The target is a DUF4258 domain-containing protein from Archaea.

Target sequence: MGIYSTKPIQRVSPQEFQDLIKGKNVVISPHAIWHLSNQQRKVFNVEELISMVKRETPRKVYLQENERYAAYYRKSDGYRKLIIEIKDNKTIVVTFVDMSEIPKLNL

Starting binder sequence: SSSSYFLSEEAARAYRRFLRRMIRNPKLRNMSREEKEKIMKKLVKKYKLPEEYLSYLMQDFDIYLENGRFLDDDDDDDDDELLELLA

This is the structural model for those sequences.
């Protein structure tokens, strides 16, 4: 039951998150961009996701009940929320969504 | 773990179309979590996706309930076969 739950259950400091992913290869799941339209998928640069994880520090990170992390990265006009799974010594970008604000959670 | 990740473009379009319908239809959006899982299992089976994709569908569905703007518009045709999965 909880293995599919995306409920955030714990705040993770950005530094703790960076330590967790340090030294692990960043990979993009094949389905990470399937939510985009056909036109958007054709022009989307997945290296942008890799670069963000490798080079930037997220503004907020939450651990979800399904053991994935929701990491919010700053963009020029909003935020990008990445869902990240740490498995098999890899940092896997599962999916993402762009949003204007980080949700306020009482954790 | 990472066997064939090359899924048909048909499956990708069906995936997005399904998410869009689930989010835009109040009856489907308000379904119980268990009912949503059951329907997403049907999608996984129909397109012969690896079973781990159920957790990805559940993840994407929850993300886009927060913000459906990325699913607004563009593609066009309703797929009546996907509606049968909801029955």

All structures and binding outcomes here are computed predictions, not measurements.

## Trial 1: L54Q/I63N

In the binder's helix 4, L54 rests against target Y4, and I63 against target I83 and V97. L54Q/I63N is predicted to improve binding and becomes the running best.

Q54 stays on Y4, while N63 keeps V97 and trades I83 for a hydrogen bond to target K81. An amide plausibly suits this spot between a lysine and a valine, though neither replacement is tested alone.

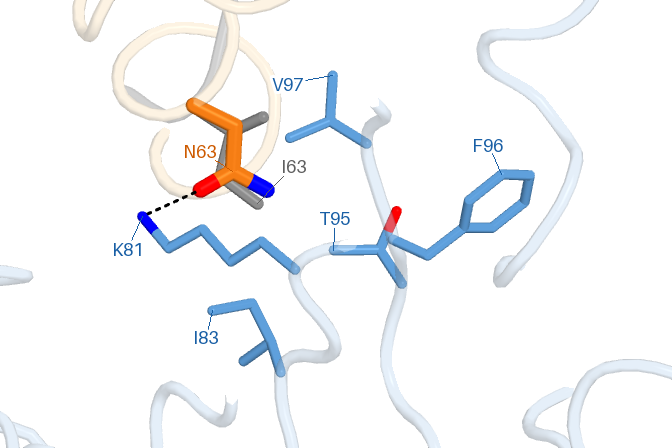
I63N near target K81, I83 and V97, with the old side chain gray, the new one orange and target residues blue. Here and below, any dashes link polar atoms that lie close in one sampled model; the discussion ignores those that don't recur across predictions.

## Trial 2: R16Q/Y56F/D60E/E66D

Binder R16, in helix 1, lies along target H35, L36 and S37, hydrogen bonding to the H35 backbone. In helix 4, Y56 contacts target H31, R68 and V94, D60 hydrogen bonds to target H31 and T95, and E66 has no lasting partner. As a result of R16Q/Y56F/D60E/E66D, much predicted affinity is lost.

The variant cannot be placed reliably on the target. Even conservative replacements change reach and hydrogen bonding, but the culprit is unclear.

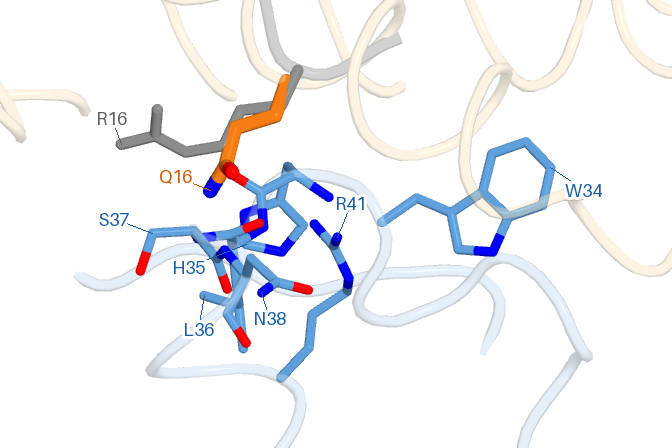
R16Q near target H35, L36 and S37, with the variant overlaid on the earlier pose.

## Trial 3: R16T/L71T

Binder R16 spans the target's H35–S37 loop, while L71, in a binder loop, only grazes H35. R16T/L71T is expected to make the binder bind far worse.

No dependable pose emerges. Threonine, like glutamine, lacks arginine's reach and charge, so losing R16 is a reasonable but unproven explanation.

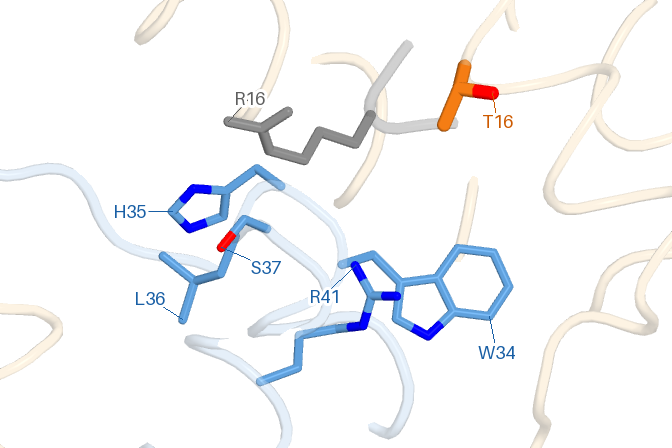
R16T near target H35, L36 and S37, with the variant overlaid on the earlier pose.

## Trial 4: L7F/L19K/Q59D/D62S

Binder L7 touches target W34, and L19 touches target H35. In helix 4, Q59 hydrogen bonds to target Q64, N66 and R68, and D62 to target T6. Should the binder carry L7F/L19K/Q59D/D62S, its predicted affinity will fall steeply.

The binding arrangement becomes uncertain. With several parts of the interface altered at once, no single replacement can be blamed.

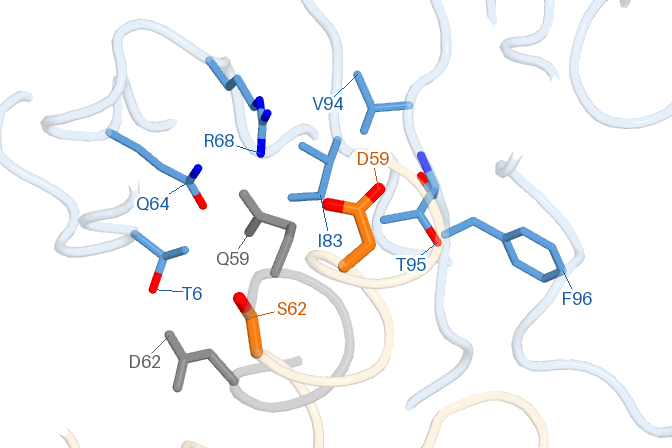
Q59D/D62S near target T6, Q64 and R68, with the variant overlaid on the earlier pose.

## Trial 5: R13Y/Y15F/S55M/N63T

In the binder's helix 1, R13 brushes target R41, and Y15 lies against target W34 and hydrogen bonds to H31. Binder S55 and N63 hydrogen bond to target R68 and K81, respectively. R13Y/Y15F/S55M/N63T greatly weakens predicted binding.

No trustworthy pose is found. F15 and M55 both lack the original hydroxyl, so lost hydrogen bonds may contribute.

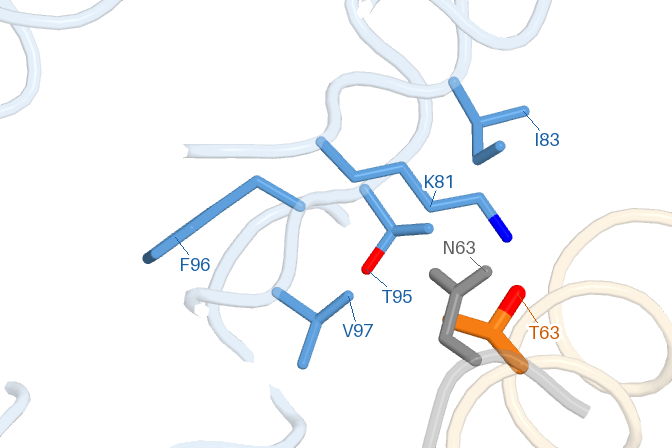
N63T near target K81, I83 and V97.

## Trial 6: S1P/Y5W/F6L/R33M

In the binder's opening loop, S1 has no regular partner, Y5 meets target I28, V46 and W34, and F6 meets target R41. Binder R33, in helix 3, skims target Y4 and T6. With S1P/Y5W/F6L/R33M, predicted affinity is essentially neither gained nor lost, and the running best stands.

W5 lies against target W34 and M33 against target S5, while P1 and L6 make no lasting contact. These positions appear peripheral.

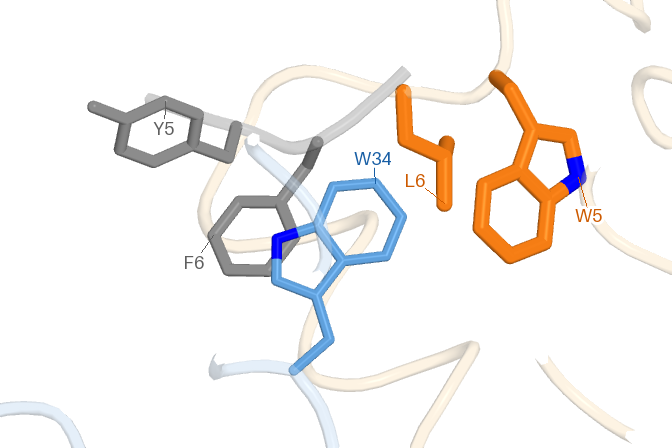
Y5W/F6L near target W34, with the old binder overlaid on the new pose.

## Trial 7: Y56H/Q59N

Binder Y56 sits against target H31, R68 and V94. Binder Q59 touches target T6, I83 and T95 and hydrogen bonds to Q64, N66 and R68. Y56H/Q59N makes the binder bind far worse in the prediction.

N59 keeps those hydrogen bonds but leaves T95, and H56 adds bonds to H31 and R68. Extra hydrogen bonds therefore guarantee nothing. The smaller ring may fill the site less well, though the contacts do not explain so large a drop.

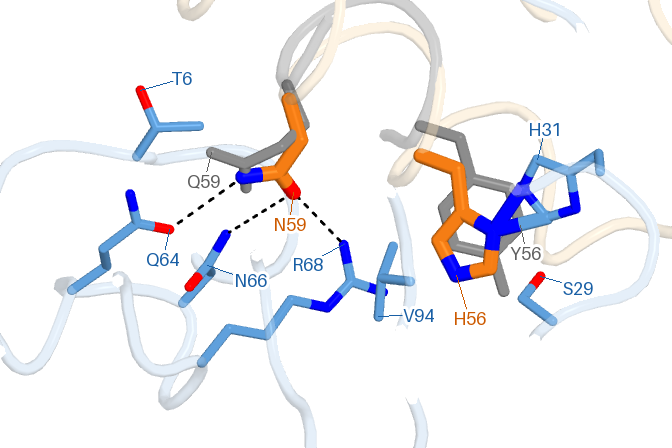
Y56H/Q59N near target H31, Q64, N66, R68 and V94.

## Trial 8: S55N/E66W

Binder S55 nestles against target Y4 and hydrogen bonds to target R68, while binder E66 holds nothing consistently. Should the binder carry S55N/E66W, its computed affinity will fall sharply.

N55 loses the hydrogen bond and only skims both partners, and W66 reaches target L105. Binder Q54 also leaves Y4, and binder N63 no longer nestles against target K81. Position 55 may have room only for something small, although tryptophan could also disturb the helix's fit.

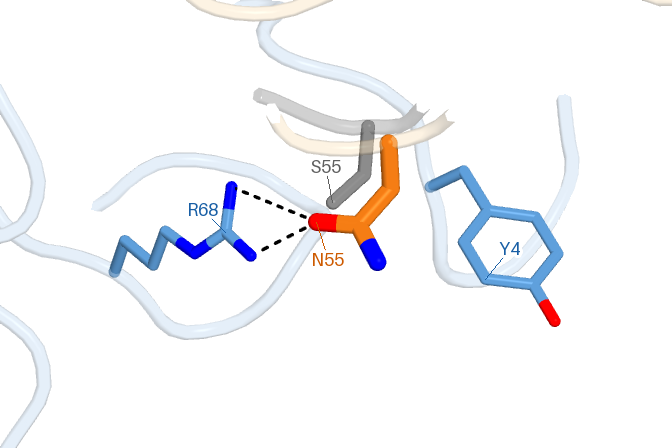
S55N near target Y4 and R68.

## Trial 9: S3D/D60S

Binder S3 has no stable partner, while D60 hydrogen bonds to target H31 and T95 and touches H35. S3D/D60S is predicted to weaken binding.

D3 remains unengaged, and S60 keeps only a faint touch on T95. The loss probably arises at position 60, where serine seems too small to hold that target strand.

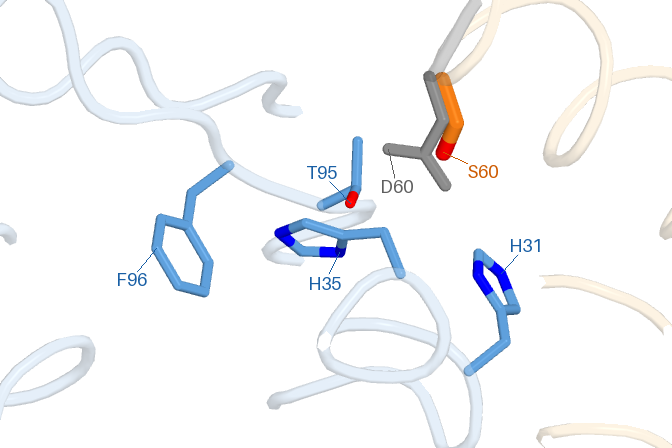
D60S near target H31, H35 and T95.

## Trial 10: E9N/D62S

Binder E9, in helix 1, forms a salt bridge with target R41, and binder D62 hydrogen bonds to target T6. As a result of E9N/D62S, predicted affinity is lost.

S62 preserves the bond to T6, but neutral, shorter N9 lets go of R41. The missing salt bridge is the likelier cause.

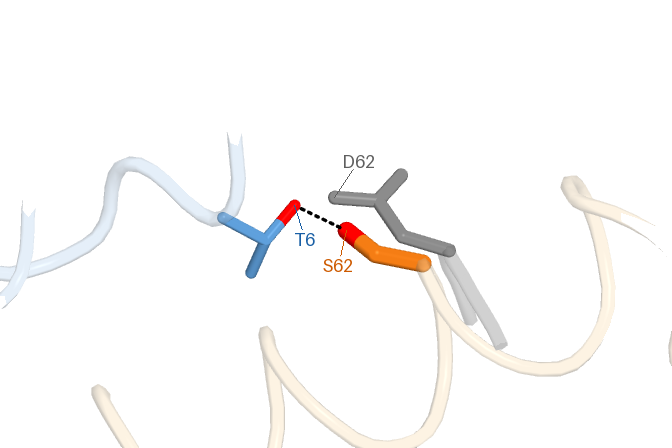
D62S near target T6.

## Trial 11: S2L/F6P/L57M/Y64H

Binder S2 and L57 make no regular contact, and F6 leans on target R41. Binder Y64, in helix 4, hydrogen bonds to target H35 and touches V97. S2L/F6P/L57M/Y64H is expected to make the binder bind better, and it becomes the running best.

H64 touches H35 and V97 without the hydrogen bond. L2 stays free, while P6 grazes target W34 and M57 target H31. Elsewhere, binder Y53 gains a hydrogen bond to the H31 backbone, and binder Y56 one to target E85. Helix 4 may seat better, but the credit belongs to the group.

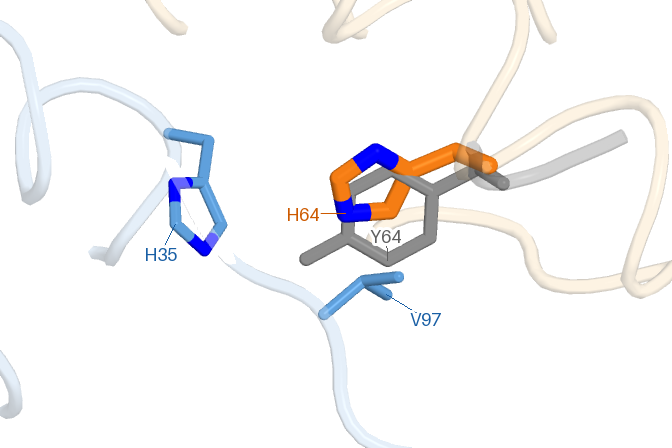
Y64H near target H35 and V97.

## Trial 12: L7Y/A12Y/Y15L/E37D

Binder L7 touches target P30, A12 and Y15 lie against target W34, and Y15 hydrogen bonds to target H31. Binder E37 brushes target Y4. Should the binder carry L7Y/A12Y/Y15L/E37D, its modelled affinity will fall a long way.

Y7, Y12 and L15 all meet W34, and D37 disengages. The bonds from binder positions 15 and 53 to H31 vanish, as do the contacts of binder A11 with W34 and L19 with target H35. Crowding around W34 and losing the Y15 hydroxyl could both matter.

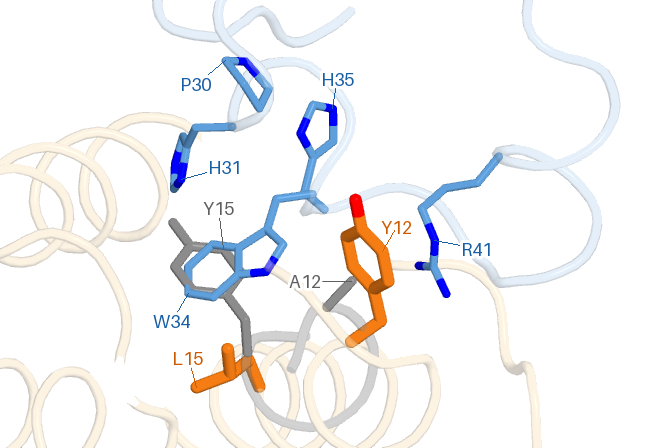
A12Y/Y15L near target H31, W34 and H35.

## Trial 13: E9L/A11L/Y15N/R69M

Binder E9 pairs with target R41, A11 touches target W34, and Y15 hydrogen bonds to target H31. In the loop after helix 4, binder R69 hydrogen bonds to the backbone of target D98. E9L/A11L/Y15N/R69M severely weakens predicted binding.

L11 and N15 touch W34, L9 skims target N38 and R41, and M69 rests on target V97 and D98. The salt bridge and both hydrogen bonds are gone, along with those of binder Y53 and Y56. Nonpolar contact apparently cannot replace these polar links.

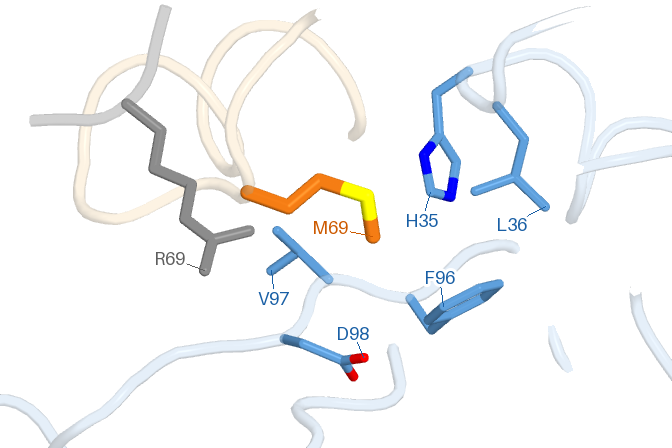
R69M near target V97 and D98, with the old binder overlaid on the new pose.

## Trial 14: Y56Q/M58F

Binder Y56 contacts target H31, R68 and V94 and hydrogen bonds to E85, while binder M58 grazes target Y4 and T6. As a result of Y56Q/M58F, predicted affinity drops heavily.

F58 settles against Y4. Q56 bonds to the H31 backbone but loses R68 and E85, and binder Y15 and Y53 lose their bonds to H31. Tyrosine's large ring and distant hydroxyl may help organize this whole patch.

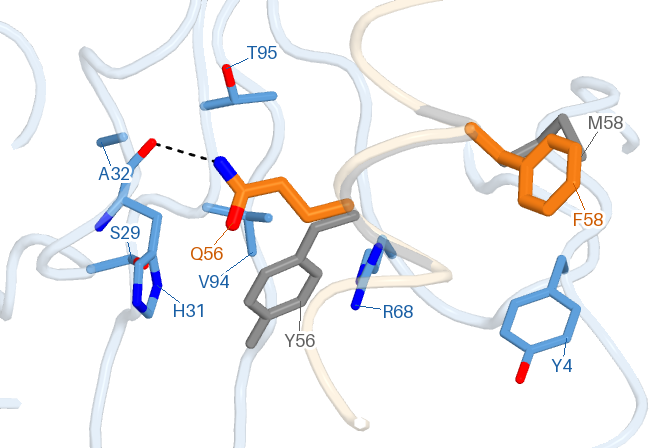
Y56Q/M58F near target Y4, H31, R68 and V94.

## Trial 15: Y15F/L71M

Binder Y15 lies against target H31 and W34 and hydrogen bonds to H31, while binder L71 brushes target H35. Y15F/L71M makes the binder bind worse in the prediction.

M71 behaves like leucine, and F15 keeps both ring contacts. However, H31 loses its bonds to binder positions 15 and 53, which points to the missing hydroxyl.

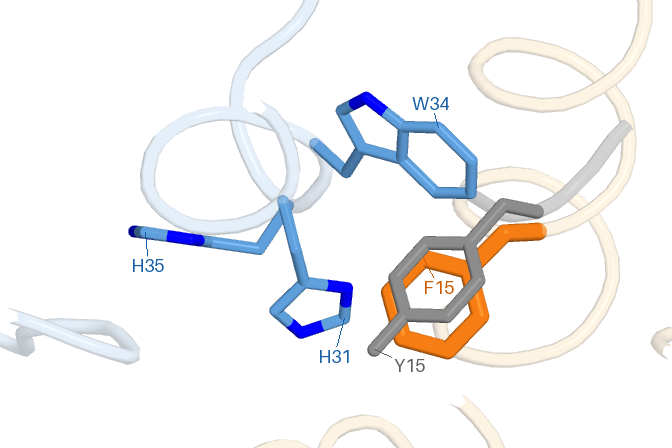
Y15F near target H31, W34 and H35.

## Trial 16: Y53F/Q54R

Binder Y53, in helix 4, touches target H31 and W34 and hydrogen bonds to the H31 backbone. Binder Q54 only skims target Y4. Should the binder carry Y53F/Q54R, its predicted affinity will fall.

F53 keeps the ring contacts without the hydrogen bond, while R54 gains a bond to Y4. That new link seemingly cannot make up for the one lost at H31.

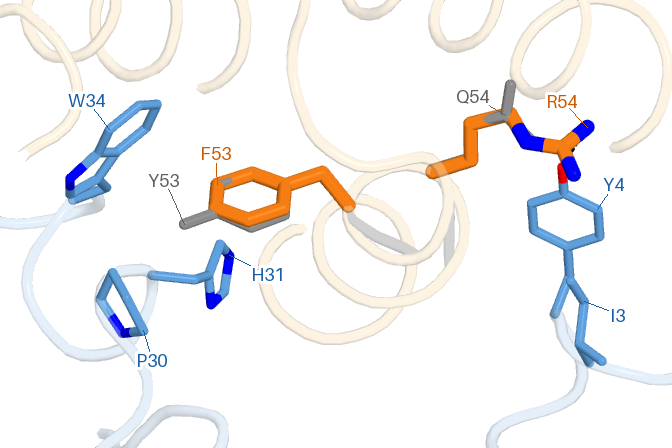
Y53F/Q54R near target Y4, H31 and W34.

## Trial 17: A11K/E37I/Q59D/D60T

Binder A11 touches target W34, and E37 grazes target Y4. Binder Q59 hydrogen bonds to target Q64, N66 and R68, and D60 to target H31 and T95. A11K/E37I/Q59D/D60T has little effect on predicted binding and is not carried forward.

K11 stays on W34, and I37 rests on Y4. D59 keeps Q64 and N66 and forms a salt bridge with R68, while T60 loses H31 but, unlike serine, holds T95. Gains may offset losses, and Q59D alone seems unlikely to explain trial 4.

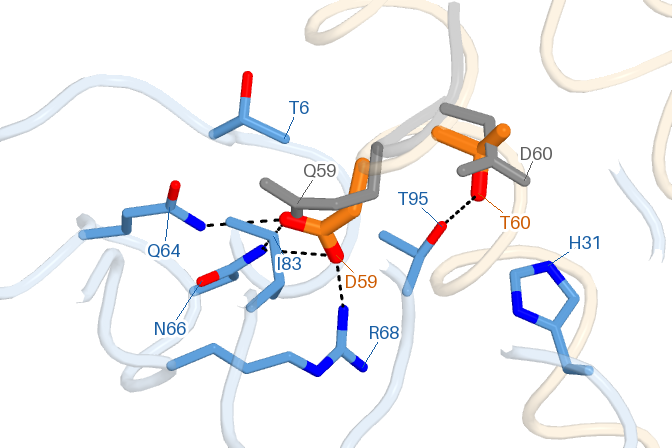
Q59D/D60T near target H31, Q64, N66, R68 and T95.

## The overall best design

The best design comes from trial 11. It carries S2L/F6P/L54Q/L57M/I63N/Y64H and is predicted to bind far better than the start, with a confidently modelled interface.

Final binder sequence: SLSSYPLSEEAARAYRRFLRRMIRNPKLRNMSREEKEKIMKKLVKKYKLPEEYQSYMMQDFDNHLENGRFLDDDDDDDDDELLELLA

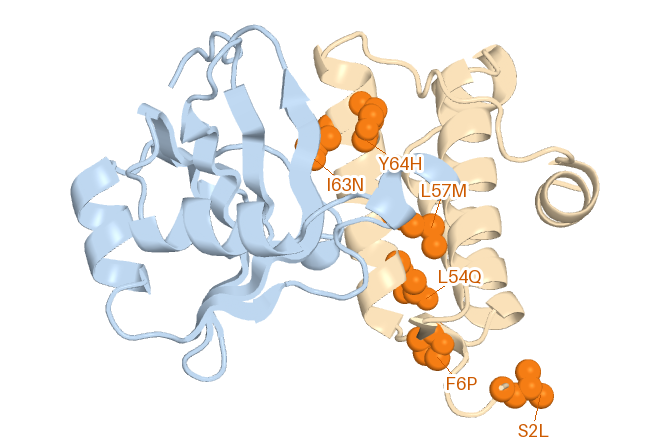
The final complex, with the target pale blue, the binder pale orange and side chains that differ from the start as orange spheres.

## What this target wants

The predictions favor tyrosines at binder positions 15, 53 and 56. Their rings gather around target H31 and W34, and their hydroxyls can bond to H31 and E85. Helix 1 also appears to benefit from an acid at position 9 for target R41, and from arginine at 16 along the H35–S37 loop.

Facing the target's strands, the predictions favor mostly polar side chains on helix 4: serine at 55 for R68, glutamine or possibly aspartate at 59 for Q64, N66 and R68, and aspartate or possibly threonine at 60 for T95. The best design also pairs binder D62 with target T6, N63 with K81, H64 with H35 and V97, and R69 with the D98 backbone.

The binder's first few residues seem tolerant. The changes to avoid are replacing the tyrosines, neutralizing E9, shortening R16, enlarging S55 and shrinking D60 to serine, though each is inferred from replacements made in groups.